Client: Which surface of the target does this binder cover? The target is a RelE/ParE family toxin from a type II toxin-antitoxin system of Alcaligenaceae, and the design is an 81-residue minibinder.

Target sequence: MLAVVWTDEALLDVQRLILFQLAHNGAEAVQDTAMGLFNFADGLPFNPRIWRQLKQFDGDVRRGLWSRYEIRYEIDDDTDELRVLRVFAQRENRST

Starting binder: MSREEKIEKIAERLFKFARENPLTSEEAKFFFTLLSNADNEEVEEILEEFIEELEEAGGDSKRRKEVLERKMKEFKEVLKR

Predicted starting complex, target first:
């Protein structure tokens, strides 16, 4: 089972999103968002390639969607890690 | 020093550690839980000790797990007061 790990950039993204949530939606929403992001990422190793690969990146980098958030992660079979690289809030309409 | 300034400094230390030693989800969850409660001085102390002990453990996953488990126990004791 791939071990889920969080890079410094991903943690910075979570902190930024938490601060934005606290300023606009209150502390309860912050708790729900933070736990939801971590729980979503922890579920990825059960089917790590279910989300589309982002071909512009070297390695097996993918984009998962949870709620209004996008999680960019990398599968590294050499280290048996699923690395969360970035977290973004989806503020815009979906491009199709 | 304001609460926001303390939190920012503490977060910067952890992020520096995470650059070389990405955090497990459990470590990350605990960090943000401690941050959310850092207006309590005992919790702020646990947070600083957690980061310091992670820095000392470095890339040793077994030691990091032991640090996490001990600090989680200390945090639970503070909440029982």
């Amino acid at each position: 089972m791939l071990a889920v790990v969080w890079t410094d950039e991903a943690l910075l993204d979570v902190q930024r999103l938490i601060l934005f949530q606290l300023a606009h939606n209150g502390a309860e929403a912050v708790q729900d968002t933070a736990m939801g992001l971590f729980n979503f990422a922890d579920g990825l190793p059960f089917n790590p390639r279910i989300w589309r690969q982002l071909k512009q990146f070297d390695g097996d980098v993918r984009r998962g969607l949870w709620s209004r958030y996008e999680i960019r992660y990398e599968i590294d079979d050499d280290t048996d890690e699923l690395r969360v690289l970035r977290v973004f809030a989806q503020r815009e309409n979906r491009s199709t | 020093m304001s609460r926001e300034e303390k939190i920012e400094k503490i977060a910067e230390r952890l992020f520096k550690f995470a650059r070389e030693n990405p955090l497990t989800s459990e470590e990350a969850k605990f960090f943000f839980t401690l941050l959310s409660n850092a207006d309590n001085e005992e919790v702020e102390e646990i947070l600083e000790e957690f980061i310091e002990e992670l820095e000392e453990a470095g890339g040793d996953s077994k030691r990091r797990k032991e640090v996490l488990e001990r600090k989680m126990k200390e945090f639970k004791e503070v909440l029982k007061r």

Consultant: It covers a strand near the toxin's N-terminus and the adjoining faces of two helices, using its own first two helices and the loop between them. All structures and binding effects here are model predictions, and experiments might show otherwise. Each variant is compared with the baseline, the best design so far.

Client: What does R19→K do in the binder's first helix?

Consultant: It scores below the baseline. Arginine forms a salt bridge with target D8, while lysine touches D8 without forming one. Keeping the positive charge is apparently not enough to keep the interaction.

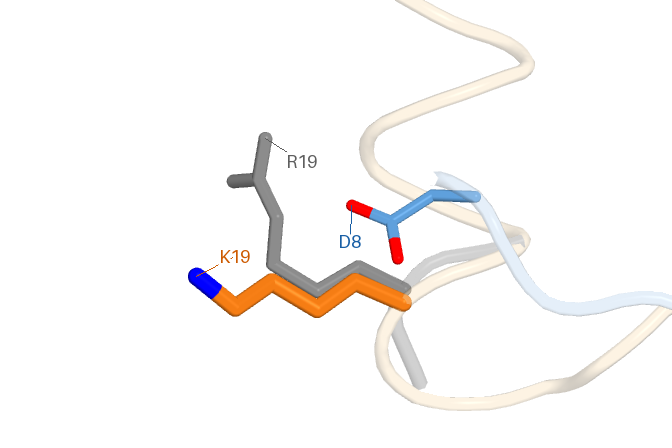
R19→K beside target D8, with the old side chain gray, the new one orange and the target's residues blue. Dashes in these pictures mark polar contacts in a single prediction; the text follows the consensus of the predictions, so the two can differ.

Client: And S25→L, in the second helix?

Consultant: That is expected to hurt badly. Serine hydrogen-bonds to target W6 and D42, and with leucine the binder cannot be placed reliably. Leucine has no hydroxyl for those bonds and may also crowd the site.

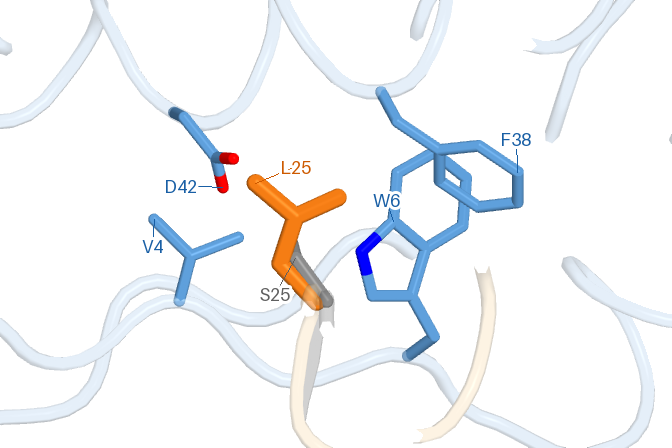
S25→L laid onto the earlier design's pose, with target V4, W6, F38 and D42.

Client: What about reversing a charge with K29→E?

Consultant: The variant scores far below the baseline. From the second helix, lysine lies against target M35 and F38, hydrogen-bonds to N39 and pairs with D42. Glutamate retains only the F38 contact, and the binder shifts, plausibly because D42 repels it.

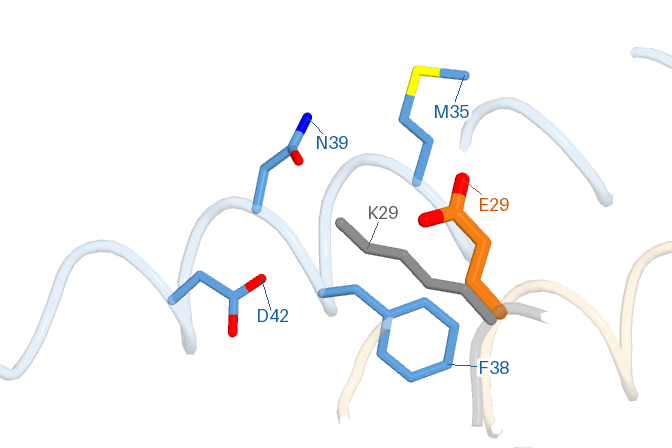
K29→E with target M35, F38, N39 and D42.

Client: How does R19→H/S25→A fare?

Consultant: It lands far below the baseline. The original residues bond to target D8, W6 and D42, whereas the variant has no dependable bound arrangement. This pair alone cannot tell us which replacement is responsible.

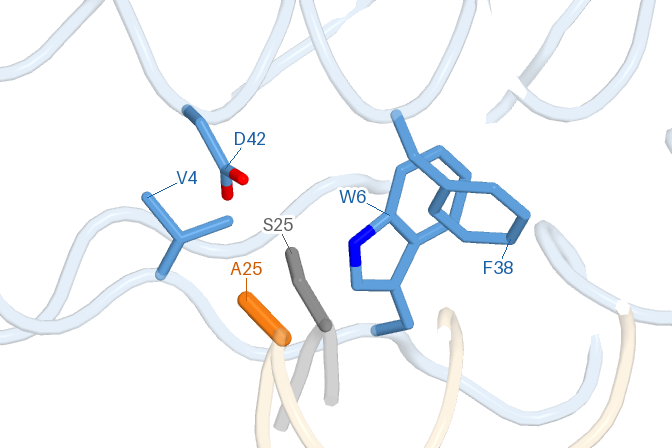
S25→A with target V4, W6, F38 and D42.

Client: What happens with F15→Y in the first helix?

Consultant: It scores above the baseline and takes its place. Tyrosine preserves the ring's contacts with target L11, L12 and Q15 and adds a hydrogen bond to Q15. A ring with a polar tip seems to suit this patch, where leucines border an amide.

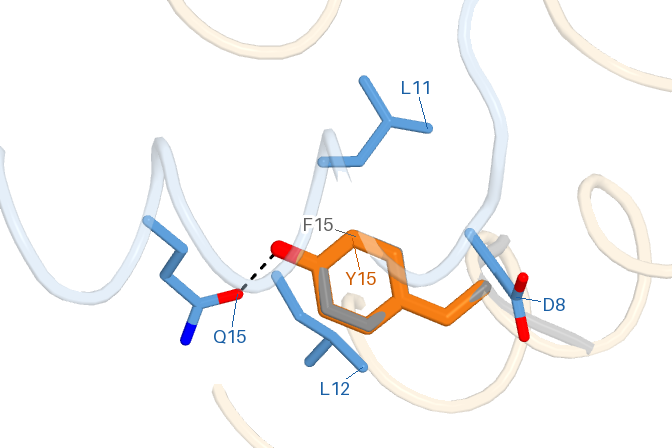
F15→Y with target D8, L11, L12 and Q15.

Client: With that tyrosine in place, what about A18→M/F32→K?

Consultant: Together they are expected to hurt greatly. Binder A18 rests against target D8, and binder F32, on the second helix, sits among target L11, V14, Q15, I18 and F38. The variant has no trustworthy placement. A charge in that largely nonpolar patch is a likely cause, though methionine's bulk could contribute.

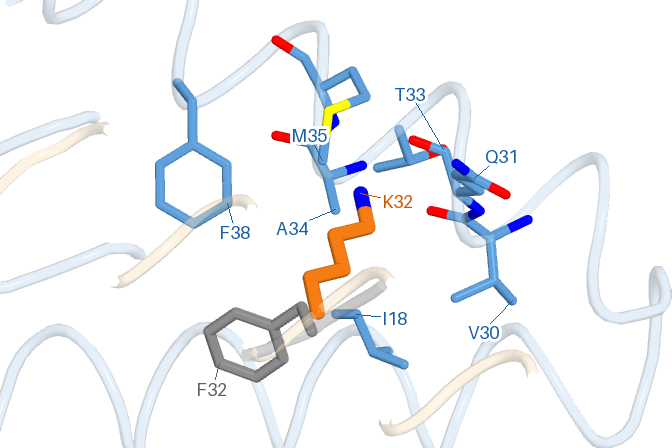
F32→K laid onto the earlier design's pose, with target residues including I18, V30, M35 and F38.

Client: What does S25→G do?

Consultant: It scores below the baseline. The hydrogen bonds to target W6 and D42 give way to faint contact with those residues and V4. Binder K29 picks up a hydrogen bond to target N39, absent in the current baseline, but that apparently does not make up for the missing hydroxyl.

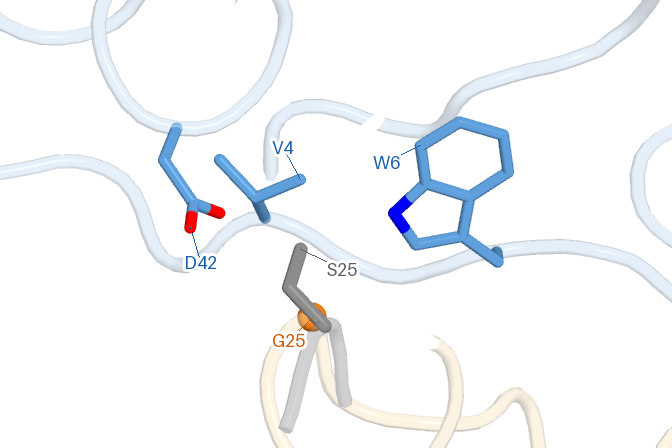
S25→G with target V4, W6 and D42.

Client: And F32→K by itself?

Consultant: It falls far below the baseline. The ring that meets target L11, V14, I18 and F38 is gone, and no reliable complex emerges. So this replacement suffices without the methionine, probably because burying a charged group among nonpolar side chains is costly.

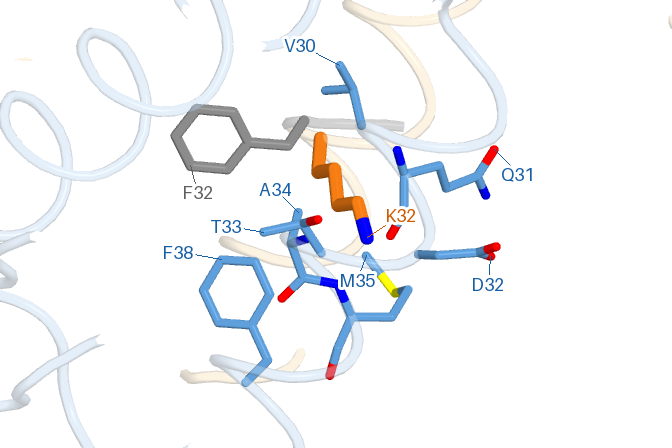
F32→K laid onto the earlier design's pose, with target residues including V30, A34, M35 and F38.

Client: How about Y15→L?

Consultant: That is expected to hurt. Leucine touches target D8, L11 and L12 but gives up both the contact and the hydrogen bond with target Q15. Binder F32 also loses touch with target L11. Hydrophobicity alone seems a poor substitute for the ring's reach.

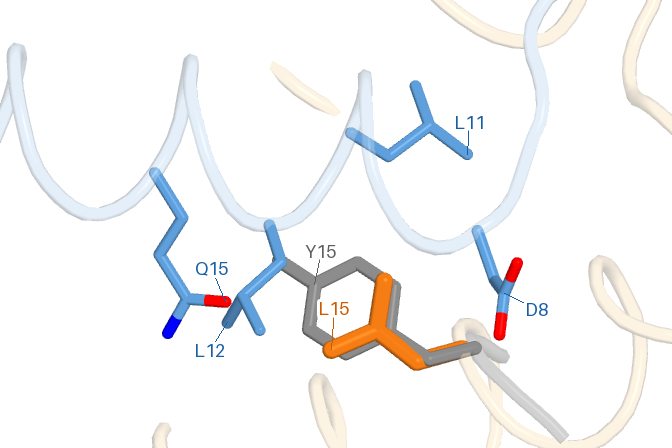
Y15→L with target D8, L11, L12 and Q15.

Client: What comes of K29→V?

Consultant: It scores far below the baseline. Lysine runs along target M35 and F38 to reach D42, whereas valine only grazes M35. Valine adds no negative charge, which suggests that length matters here. Its branching near the backbone is also generally unfavorable in a helix.

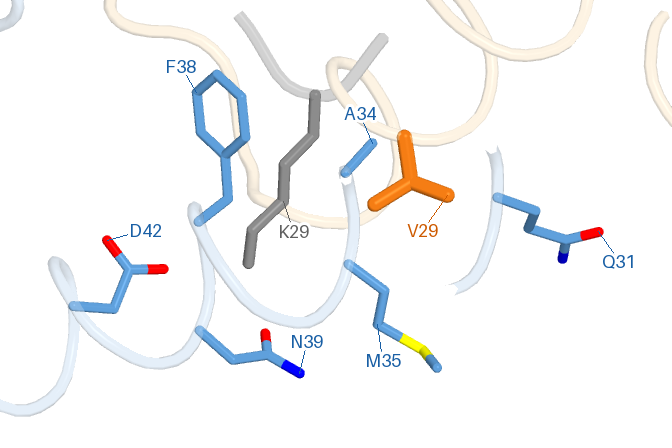
K29→V with target residues including M35, F38, N39 and D42.

Client: And adding a hydroxyl with F32→Y?

Consultant: It is expected to hurt a great deal. Tyrosine still meets target V14, I18 and F38 and hydrogen-bonds to the backbone of L11, but phenylalanine's close fit against L11 and Q15 is lost. Binder K29 also gains a bond to target N39. Extra hydrogen bonds apparently cannot pay for a disturbed fit in this nonpolar site.

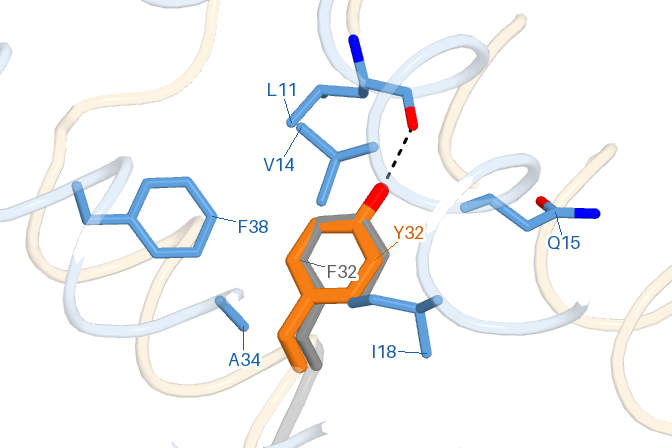
F32→Y with target residues including L11, V14, Q15, I18 and F38.

Client: What does R19→H do alone?

Consultant: It scores about level with the baseline, so arginine stays. Histidine remains against target D8 and trades the salt bridge for a hydrogen bond. Since lysine makes neither, a well-placed polar bond may matter more than charge.

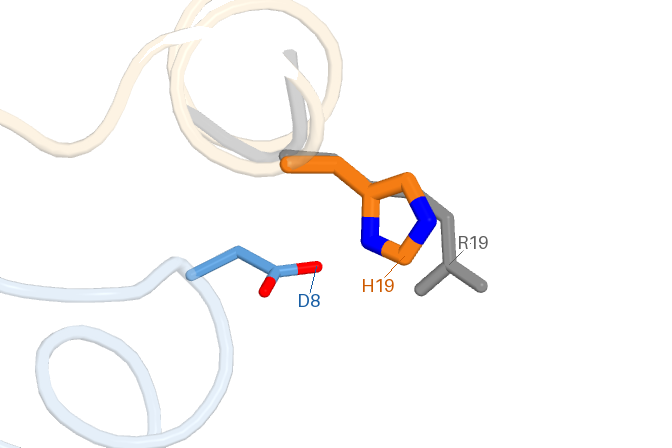
R19→H with target D8.

Client: And S25→A alone?

Consultant: This variant comes in far below the baseline. The hydrogen bonds to target W6 and D42 disappear, and a backbone-to-backbone bond with target V4 appears instead. That points to alanine as the main problem in R19→H/S25→A. The contacts do not explain why glycine costs less.

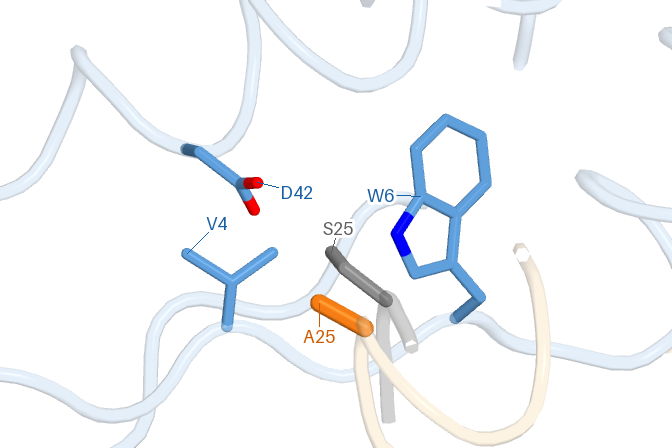
S25→A with target V4, W6 and D42.

Client: What about L23→V in the binder's loop?

Consultant: It is expected to hurt. Both residues make a backbone hydrogen bond with target W6 and touch target L11, so their own contacts do not explain it. Elsewhere, binder K29 gains a bond to target N39, while binder F32 loses contact with target L11. The shorter side chain may subtly alter the neighboring hydrophobic cluster.

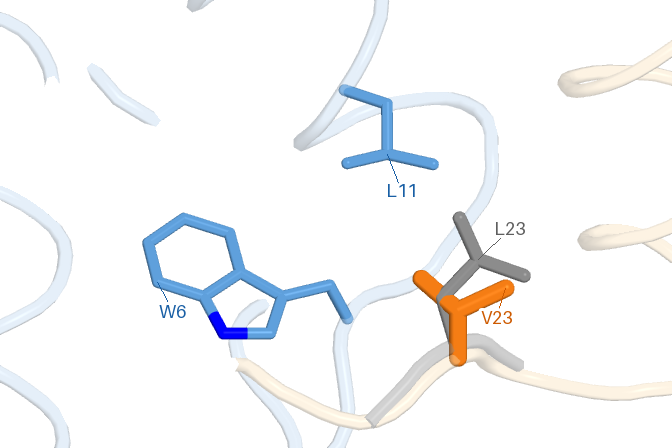
L23→V with target W6 and L11.

Client: How does K29→R/L35→Y do, with both in the second helix?

Consultant: The pair scores above the baseline, and both replacements carry forward. Arginine keeps the contact with target F38 and the salt bridge to D42, loses M35, and adds hydrogen bonds to N39 and the F38 backbone. Binder L35 has no consistent target contact, whereas tyrosine lies against target Q15 and L19 and hydrogen-bonds to Q15. Either replacement, or both, could account for the gain.

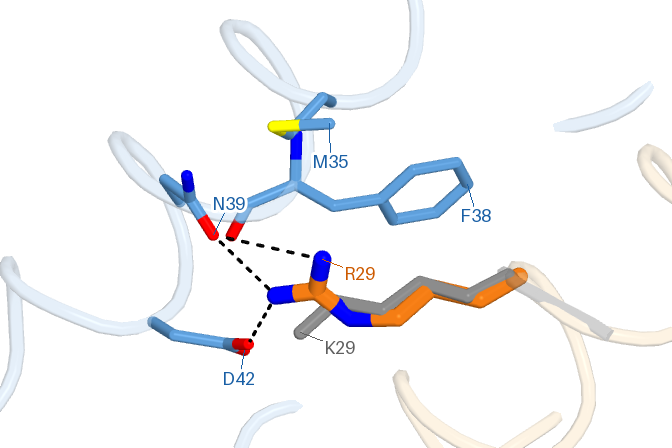
K29→R with target M35, F38, N39 and D42.

Client: What does S36→L do on that helix?

Consultant: It is expected to help and joins the baseline. Serine only skims target I18 and V30, while leucine settles against both. A larger nonpolar side chain probably covers hydrophobic surface that serine leaves open.

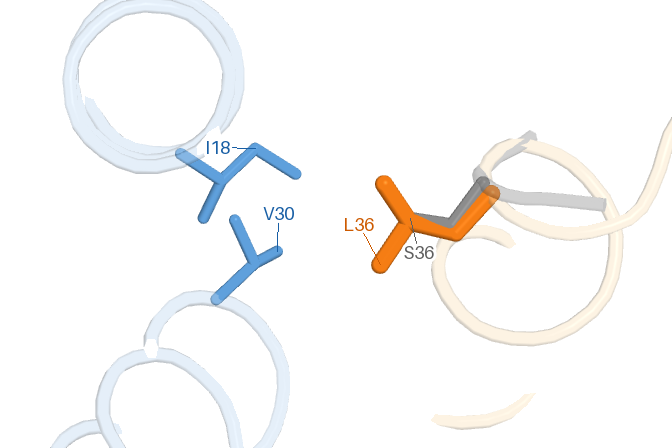
S36→L with target I18 and V30.

Client: And R29→Q?

Consultant: It scores about the same as the baseline, so arginine remains. Glutamine keeps contact with target F38 but drops the salt bridge to D42 and the hydrogen bonds to N39 and the F38 backbone. Binder E8 and Y35 also lose their bonds to target Q15, and binder A28 loses contact with target W6. The contacts do not explain why this costs so little, but a positive charge is evidently dispensable here in this design.

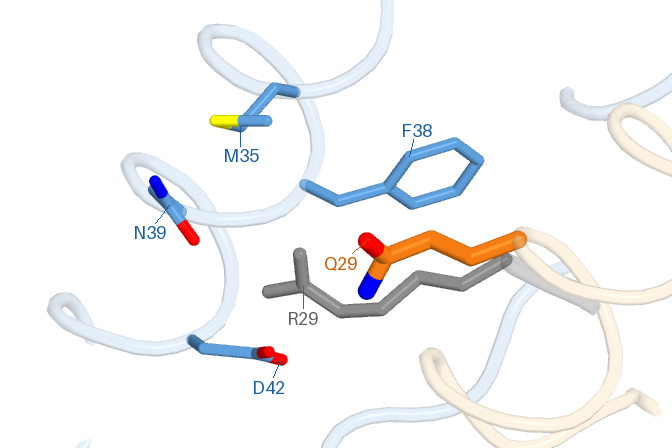
R29→Q with target M35, F38, N39 and D42.

Client: Which design comes out best overall?

Consultant: The one carrying F15→Y/K29→R/L35→Y/S36→L. It scores far above the starting binder, and its interface is predicted with confidence.

Final binder: MSREEKIEKIAERLYKFARENPLTSEEARFFFTLYLNADNEEVEEILEEFIEELEEAGGDSKRRKEVLERKMKEFKEVLKR

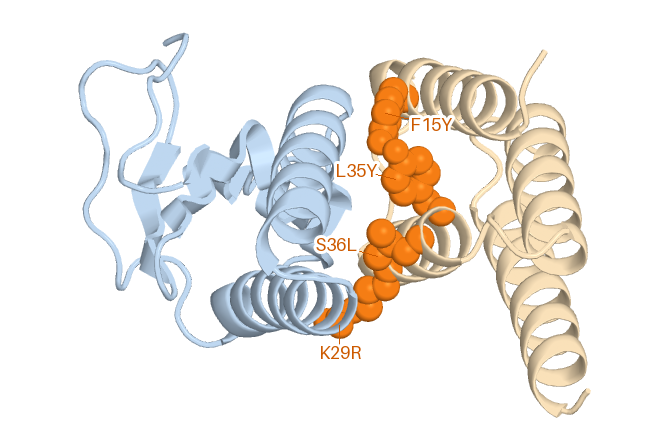
The whole final complex, with the target pale blue, the binder pale orange and the side chains that differ from the start as orange spheres.

Client: So what does this target want from a binder?

Consultant: The predictions favor a nonpolar center with well-placed polar groups around it. At the center, binder position 32 calls for phenylalanine against target L11, V14, I18 and F38. Leucine at binder 36 extends that cover across target I18 and V30, and leucine is preferred to valine at binder 23, where the backbone pairs with target W6.

Around that center, they favor serine at binder 25, bonding to target W6 and D42, and tyrosine at binder 15, reaching target Q15. Tyrosine at binder 35 also reaches Q15, though its separate contribution is unknown. Binder 29 suits a long polar side chain lying against target F38, with arginine and glutamine about equal. Binder 19 accepts arginine or histidine, each of which bonds to target D8.

The replacements to avoid in the binder are lysine or tyrosine at 32, glutamate or valine at 29, and leucine, alanine or glycine at 25. Leucine at 15 and lysine at 19 are also disfavored, so even a conservative replacement can weaken predicted binding.